Interviewer: One leucine lies among the charged side chains of this site on SoxS, a bacterial regulatory protein. How does our nanobody meet it?

The target sequence is: MSHQDIIQTLIEWIDEHIDQPLNIDVVAKKSGYSKWYLQRMFRAVTHQTLGDYIRQRRLLLAAEALRTTQRPIFDIAMDLGYVSQQTFSRVFRREYDRTPSDYRHQISA

The starting nanobody is: QLQLVESGGGLVQAGGSMRLSCAASRNFVIKSMGWHRQAPGKQRELVAKIIFGKTDYADSVKGRFTISRDNTKNTVYLQMNSLKVEDTAVYYCAARFIGLPGEYWGQGTQVTVSS

This is the structural model for those sequences.
Amino acid sequence: MSHQDIIQTLIEWIDEHIDQPLNIDVVAKKSGYSKWYLQRMFRAVTHQTLGDYIRQRRLLLAAEALRTTQRPIFDIAMDLGYVSQQTFSRVFRREYDRTPSDYRHQISA
Amino acid sequence: QLQLVESGGGLVQAGGSMRLSCAASRNFVIKSMGWHRQAPGKQRELVAKIIFGKTDYADSVKGRFTISRDNTKNTVYLQMNSLKVEDTAVYYCAARFIGLPGEYWGQGTQVTVSS
Repeated sequence: MSHQDIIQTLIEWIDEHIDQPLNIDVVAKKSGYSKWYLQRMFRAVTHQTLGDYIRQRRLLLAAEALRTTQRPIFDIAMDLGYVSQQTFSRVFRREYDRTPSDYRHQISA
Repeated sequence: QLQLVESGGGLVQAGGSMRLSCAASRNFVIKSMGWHRQAPGKQRELVAKIIFGKTDYADSVKGRFTISRDNTKNTVYLQMNSLKVEDTAVYYCAARFIGLPGEYWGQGTQVTVSS
């Protein structure tokens, strides 16, 4: 099994579990590799860190939630593992160039 | 309390088309959605699934069925083309939601394909 196949399979598992506590220990146990070797493989195949991948996926879900639901922004932040709405808003703004509230409010259908 | 509502089923002639819809509560964030079906005397089988825009289909429906999601709604669709008598089944919408355990199911909608 190639490194690409291993990482692709792992990515599929990560996507299915994106809303759960995912740290390098949990992901390494799933993969069967050491934490260090897993991070090397993941970066070699994906060109980003595991943490960046998870953050990016969670922000995609946040943006979708803002467009498709009326769920309070605080609840969206908590569901995606942020310690506060303030932290979530800062991270989201860095990626989407607007706060979660502005993003939701400025979306035309 | 949390419900998935299927619509669009009914009777259609072989070779025809039909579109199923599944609406989810706007109070919850969808992680993934899919369609399953159960024909008389058979086990329920996955028909189509979508997660992060990535789609997956049962071999028996590839090229004929298309799953899609409206980017502005908590709604997923199954477009069924070139329908065959063997597509006759109860079609169930299923979803997984962020922050909620397990999979949630609709009550099903009957699709009957007549020759």

Designer: That is target L61, touched by binder F52 in CDR2 and I98 in CDR3. Nearby are the target's acidic D15, E16 and D19, while CDR1 and the framework reach its stretch from E64 to R71. Numbering runs sequentially along each chain, without an antibody scheme. All structures and binding effects here are computed, and none is measured.

Interviewer: Each variant is compared with the parent, the best design so far. What would you expect from R to N at position 26 with I to Y at position 98?

Designer: Probably much weaker binding, with no reliable pose predicted. In the parent, binder R26 lies along target T68 to Q70, and I98 rests against target D19, L61 and D79. Tyrosine may be too bulky there, but either substitution could be responsible.

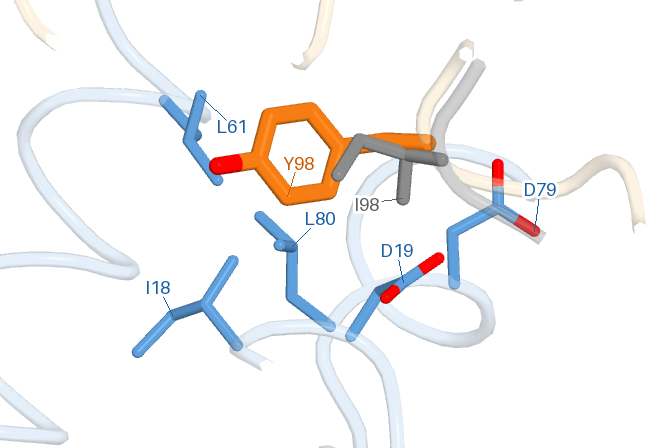
I to Y at position 98 is overlaid on the parent's pose near target D19, L61 and D79, with the old side chain gray, the new orange and target residues blue. Only one of the repeated predictions is pictured each time, with dashes for its possible hydrogen bonds; the text goes by what most predictions agree on, which may be fewer bonds.

Interviewer: Quick check on S to A at position 32 with I to V at position 98: gain, loss, or wash?

Designer: A predicted gain, and this becomes the parent. Binder position 32 has no stable target contact either way. The smaller V98 keeps target L61 and D79 and trades D19 for L80. In CDR1, F28 picks up target R71 and V29 picks up target E64, while R26 loses its contacts. Valine may fit more easily, though the two substitutions share the credit.

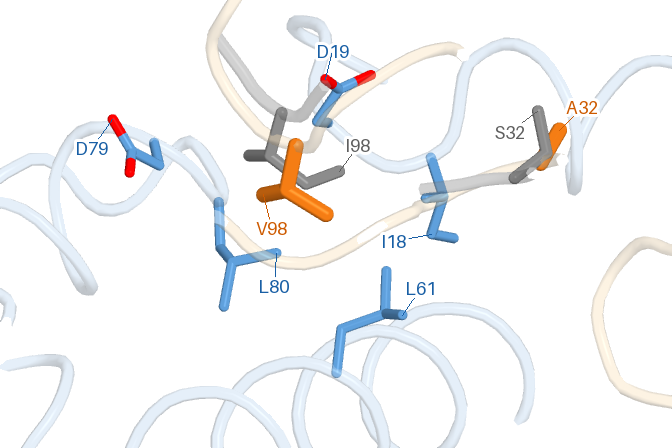
I to V at position 98 and S to A at position 32 appear with target L61, D79 and L80.

Interviewer: Is the variant with K to L at position 31 a poorer binder than the parent?

Designer: Yes, predicted to be far poorer, without a dependable pose. Binder K31, in CDR1, forms a salt bridge with target D19 and a hydrogen bond to the backbone of E16. A leucine side chain can do neither, which probably explains the loss.

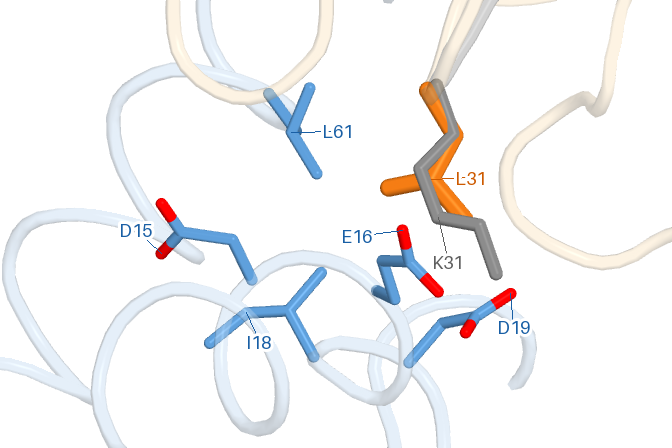
K to L at position 31 is overlaid on the parent's pose beside target E16, I18 and D19.

Interviewer: Estimate whether I to V at position 51 improves, impairs, or maintains binding.

Designer: It likely impairs it, by the prediction. Binder I51, in CDR2, lies against target D15 and E16, whereas valine, one carbon smaller, reaches only D15. Even acidic residues offer carbon atoms to pack against, and that extra reach seems useful.

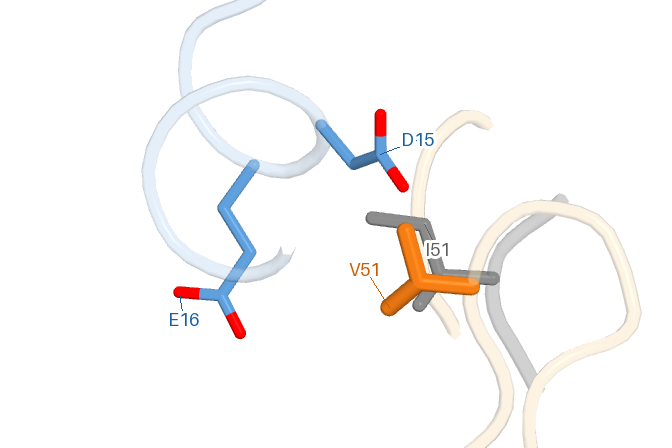
I to V at position 51 appears with target D15 and E16.

Interviewer: Assume F to N at position 97 and V to N at position 98 are introduced. Is binding predicted to drop?

Designer: Yes, it is predicted to drop steeply, and the pose becomes uncertain. Binder F97 only grazes target D19, but V98 sits against target L61, D79 and L80. A polar amide probably suits those leucines poorly, though losing the ring at 97 could also unsettle CDR3.

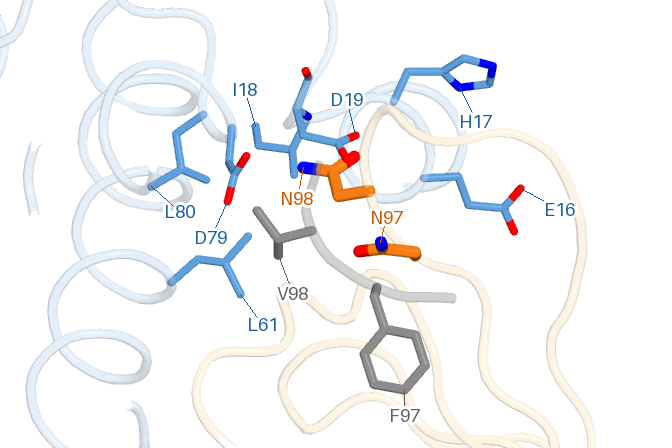
F to N at position 97 and V to N at position 98 are overlaid on the parent's pose near target D19, L61 and L80.

Interviewer: I'm curious whether I to L at position 30 with F to S at position 52 leaves the target bound more firmly.

Designer: No, far less firmly in the prediction, which settles on no clear pose. Binder F52 covers target D15, I18, R57 and L61, a surface serine is too small to fill. I30 only brushes target L61, so I suspect the serine, but this pair cannot prove it.

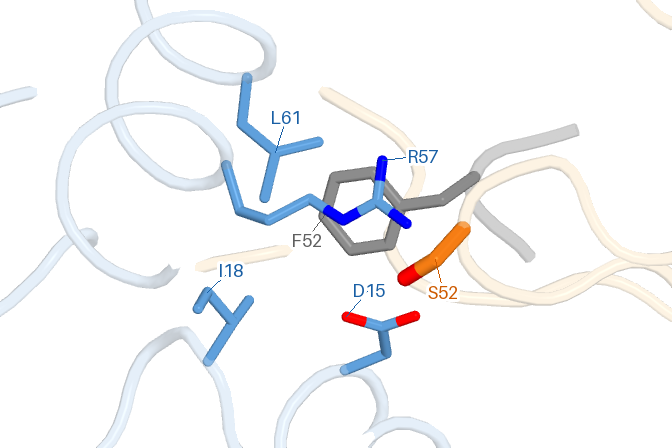
F to S at position 52 is overlaid on the parent's pose among target D15, I18, R57 and L61.

Interviewer: What would you expect K to D at position 31 with I to L at position 51 to do to binding?

Designer: I expect it to weaken greatly, and no trustworthy pose emerges. Aspartate would put a negative charge where binder K31 pairs with target D19, inviting repulsion. Leucine may also alter the fit against target D15 and E16.

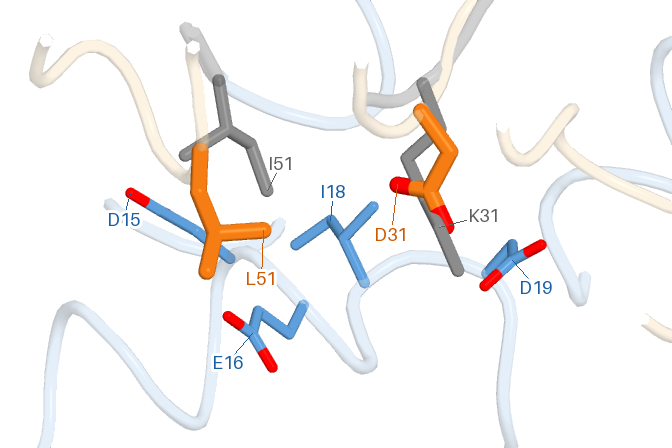
K to D at position 31 and I to L at position 51 are overlaid on the parent's pose near target D15, E16 and D19.

Interviewer: F to N at position 52, alone: gain, loss, or wash?

Designer: A large predicted loss, leaving the binder's placement unresolved. This isolates position 52. The parent's ring touches target I18 and L61 as well as D15 and R57, and a small polar amide is presumably a poor cover for the hydrophobic part of that patch.

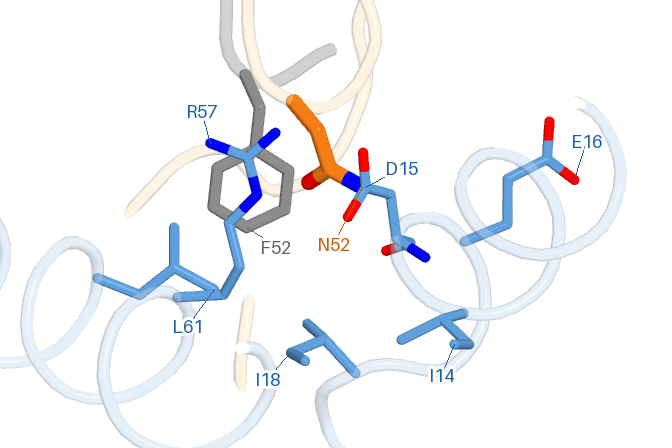
F to N at position 52 is overlaid on the parent's pose among target D15, I18, R57 and L61.

Interviewer: Does V to I at position 29 with V to Q at position 98 make a poorer binder than the parent?

Designer: Yes, a far poorer one as modelled, with no reliable pose. Binder V29 touches target E64 and A65, and V98 touches target L61, D79 and L80. Isoleucine might crowd the first spot, or glutamine might be too long and polar for the second.

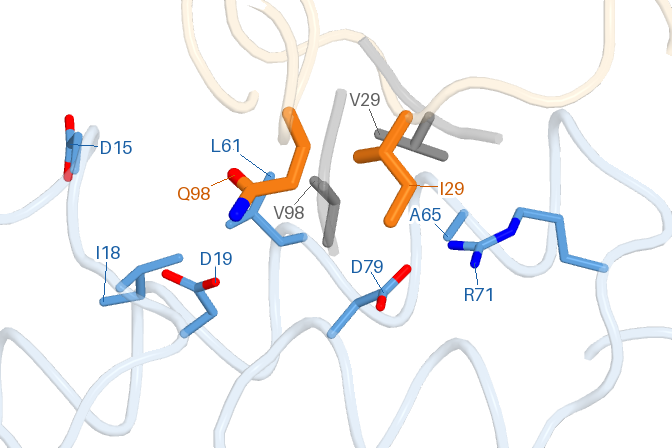
V to I at position 29 and V to Q at position 98 appear with target L61, A65 and D79.

Interviewer: Estimate the effect of K to N at position 31 with R to E at position 96.

Designer: It likely impairs binding severely, and the predicted pose is doubtful. Binder K31 pairs with target D19, and R96 in CDR3 with target E16. Removing both positive charges and adding a negative one probably makes a poor match for this acidic surface.

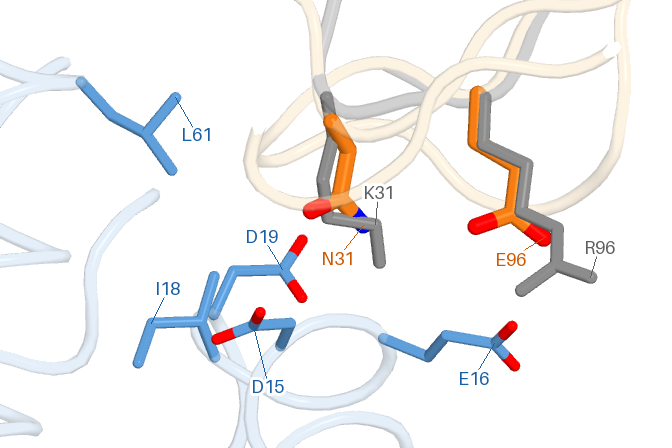
K to N at position 31 and R to E at position 96 are overlaid on the parent's pose near target E16 and D19.

Interviewer: Assume K to R at position 54 and G to K at position 99. Is binding predicted to drop?

Designer: No, it is predicted to rise, and both carry into the new parent. Binder K54 has a salt bridge with target E12, whereas R54 leans on E12 and bridges to D15, despite the like charge of target R57 nearby. K99 keeps glycine's backbone hydrogen bond to target D19 and adds packing against D79.

Binder R26, N27 and N74 also gain backbone hydrogen bonds, while F28, V29 and V98 each shed a contact. Either substitution could supply the benefit.

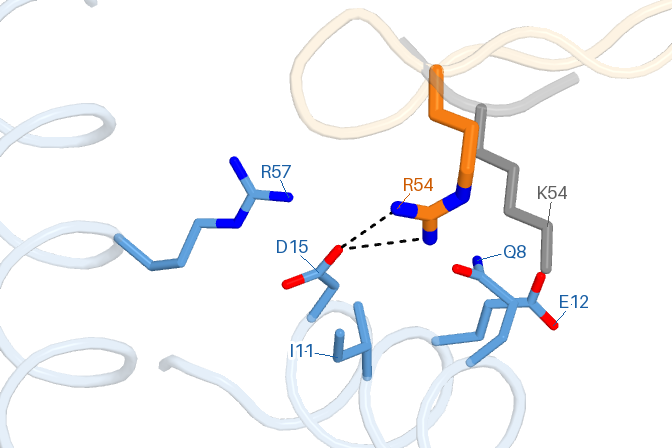
K to R at position 54 appears with target E12, D15 and R57.

Interviewer: Does I to Y at position 51 with R to E at position 96 leave the target bound more firmly?

Designer: No, much less firmly by computation, and without a convincing pose. Binder I51 rests on target D15 and E16, while R96 only skims E16 in this parent. Tyrosine may crowd those acids, and glutamate may repel them.

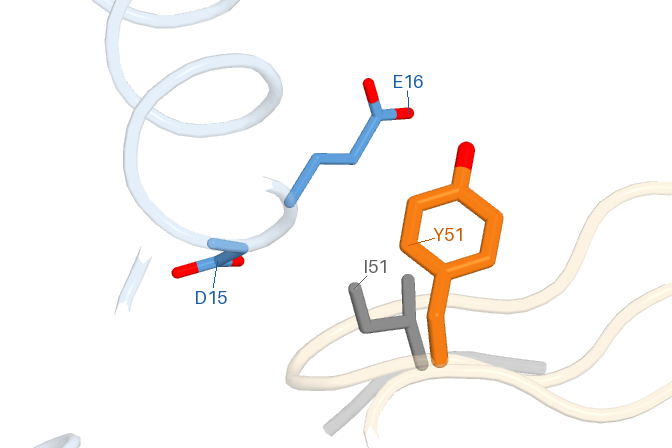
I to Y at position 51 is overlaid on the parent's pose beside target D15 and E16.

Interviewer: What do you expect from F to H at position 52 with K to V at position 99?

Designer: Probably much weaker binding, as the prediction cannot place the binder reliably. Histidine keeps a ring but is more polar than binder F52, whose partners here include target I18, L60 and L61. Valine at 99 may also lose lysine's reach to target D79.

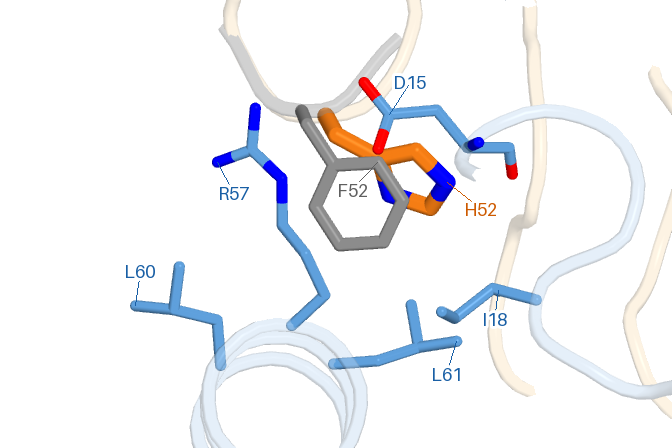
F to H at position 52 is overlaid on the parent's pose near target I18, L60 and L61.

Interviewer: F to Y at position 52 with R to F at position 96: gain, loss, or wash?

Designer: A heavy predicted loss, with an uncertain pose. Tyrosine adds a hydroxyl that may lack room or a partner near target I18, L60 and L61. Phenylalanine at binder position 96 removes a positive charge near target E16. Their effects cannot be separated.

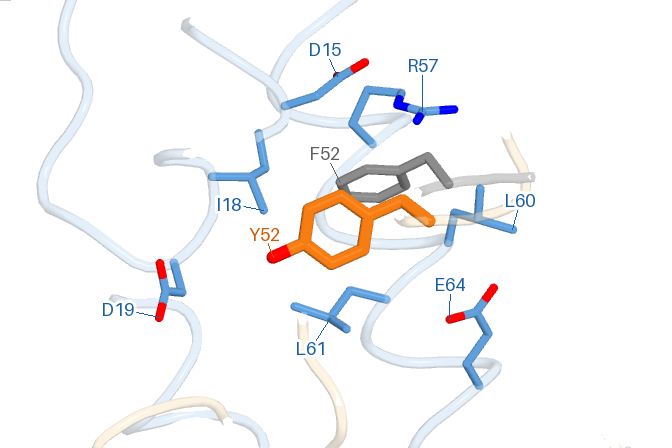
F to Y at position 52 appears with target I18, R57, L60 and L61.

Interviewer: Is the variant with R to Q at position 26 and K to H at position 31 a poorer binder?

Designer: Yes, computed to be far poorer, with no dependable pose. Binder R26 touches target Q70 and hydrogen-bonds to it through the backbone, which glutamine could in principle do too. Histidine is shorter than lysine and mostly neutral, so losing the salt bridge to target D19 is the likelier cause.

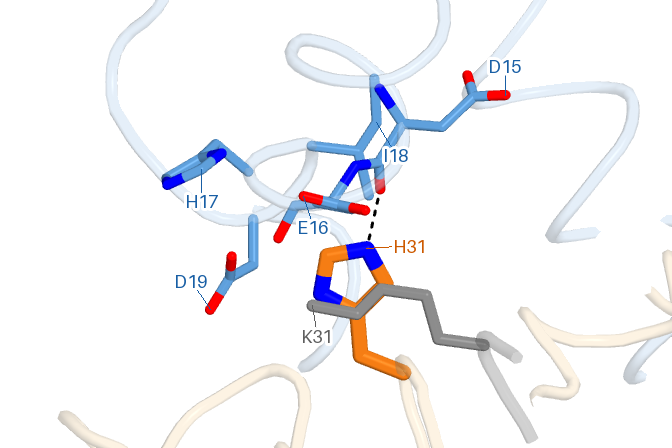
K to H at position 31 appears with target E16, I18 and D19.

Interviewer: Estimate whether R to S at position 26 with F to Y at position 28 improves, impairs, or maintains binding.

Designer: It likely maintains predicted binding, so the parent stays. Binder S26 gives up target Q70 and just grazes T69, while Y28 settles against target R71, which F28 only brushes. Binder N27 gains contacts with R71 too, and N74 loses its backbone bond to target T68. These changes appear to cancel.

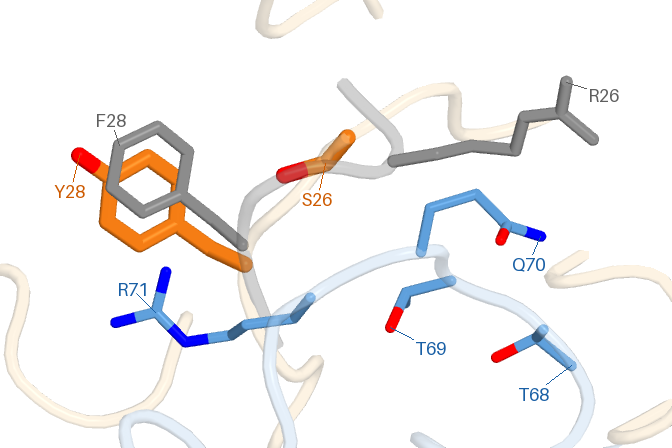
R to S at position 26 and F to Y at position 28 appear with target T68 to R71.

Interviewer: Assume F to L at position 52. Is binding predicted to drop?

Designer: No, it is predicted to rise, making this the parent. Binder L52 keeps target D15, I18, R57 and L61, lets go of L60, and adds a backbone hydrogen bond to R57. Framework N71 and N74 gain packing against target R67 and T68, respectively. The patch apparently needs no aromatic ring, and a compact hydrophobic side chain may let the backbone settle closer.

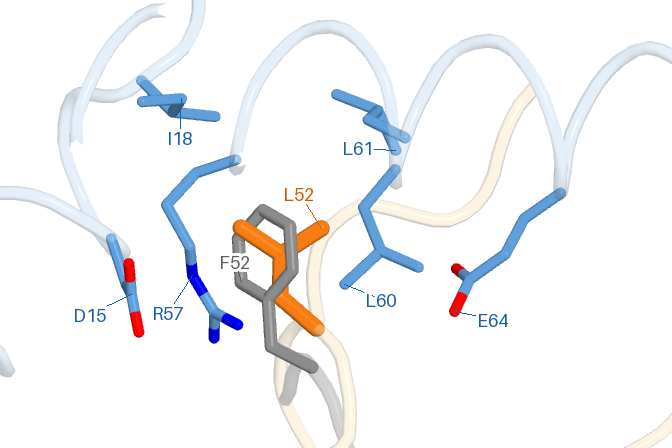
F to L at position 52 appears with target D15, I18, R57 and L61.

Interviewer: I'm curious whether I to F at position 51 with R to E at position 96 holds the target more firmly.

Designer: No, less firmly as modelled. Binder F51 still touches target D15 and E16, but E96 has no lasting contact, whereas R96 forms a salt bridge with E16 in this parent. Framework R69 gains packing against target E64, and N71 loses its packing against target R67. The missing salt bridge is a plausible cause, though it is not isolated.

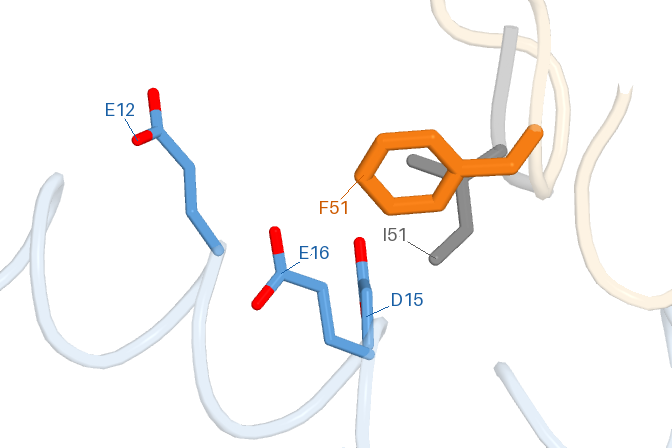
I to F at position 51 appears with target E12, D15 and E16.

Interviewer: What would V to Y at position 29 do to binding, if anything?

Designer: It is expected to weaken it greatly. Binder Y29 keeps valine's contacts with target L61 and A65, reaches T69, R71 and D79, and hydrogen-bonds to D79. However, binder R26 loses packing against target Q70, and binder N71 loses packing and a hydrogen bond with target R67. The large ring may push its neighbours off the surface, costing more than it adds.

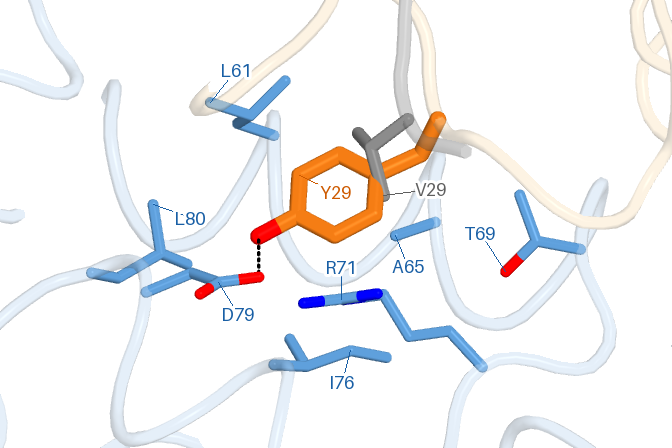
V to Y at position 29 appears with target L61, A65, R71 and D79.

Interviewer: Which design comes out best overall?

Designer: The one combining S to A at position 32, F to L at position 52, K to R at position 54, I to V at position 98 and G to K at position 99. It is predicted to bind far better than the start, and its interface is modelled with confidence.

Its sequence is: QLQLVESGGGLVQAGGSMRLSCAASRNFVIKAMGWHRQAPGKQRELVAKIILGRTDYADSVKGRFTISRDNTKNTVYLQMNSLKVEDTAVYYCAARFVKLPGEYWGQGTQVTVSS

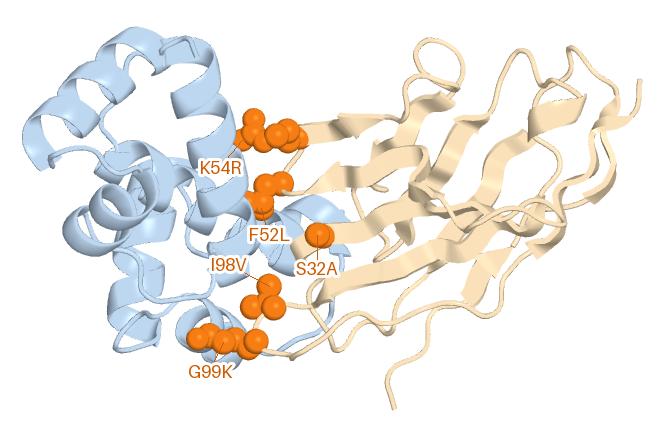
The whole final complex shows the target in pale blue and the binder in pale orange, with side chains that differ from the start as orange spheres.

Interviewer: So what does this target want from a binder?

Designer: The predictions favor compact hydrophobic side chains around target L61: leucine at binder position 52 and valine at 29 and 98. Single substitutions support the choices at 52 and 29, while the case for 98 rests on pairs. At binder position 51, isoleucine spans target D15 and E16 better than valine does.

Around that core, they favor positive charges facing the target's acids. Binder K31 against target D19 is the clearest, since every variant replacing it fares far worse. Binder R54 near target D15, R96 near E16 and K99 near D79 fit the pattern, though none is examined alone. The edge at binder positions 26 and 28 seems more tolerant.

They disfavor polar replacements at binder positions 52 and 98, a bulky ring at 29, and acids at 31 or 96. Extra contacts at one residue appear worthwhile only if the rest of the interface stays seated.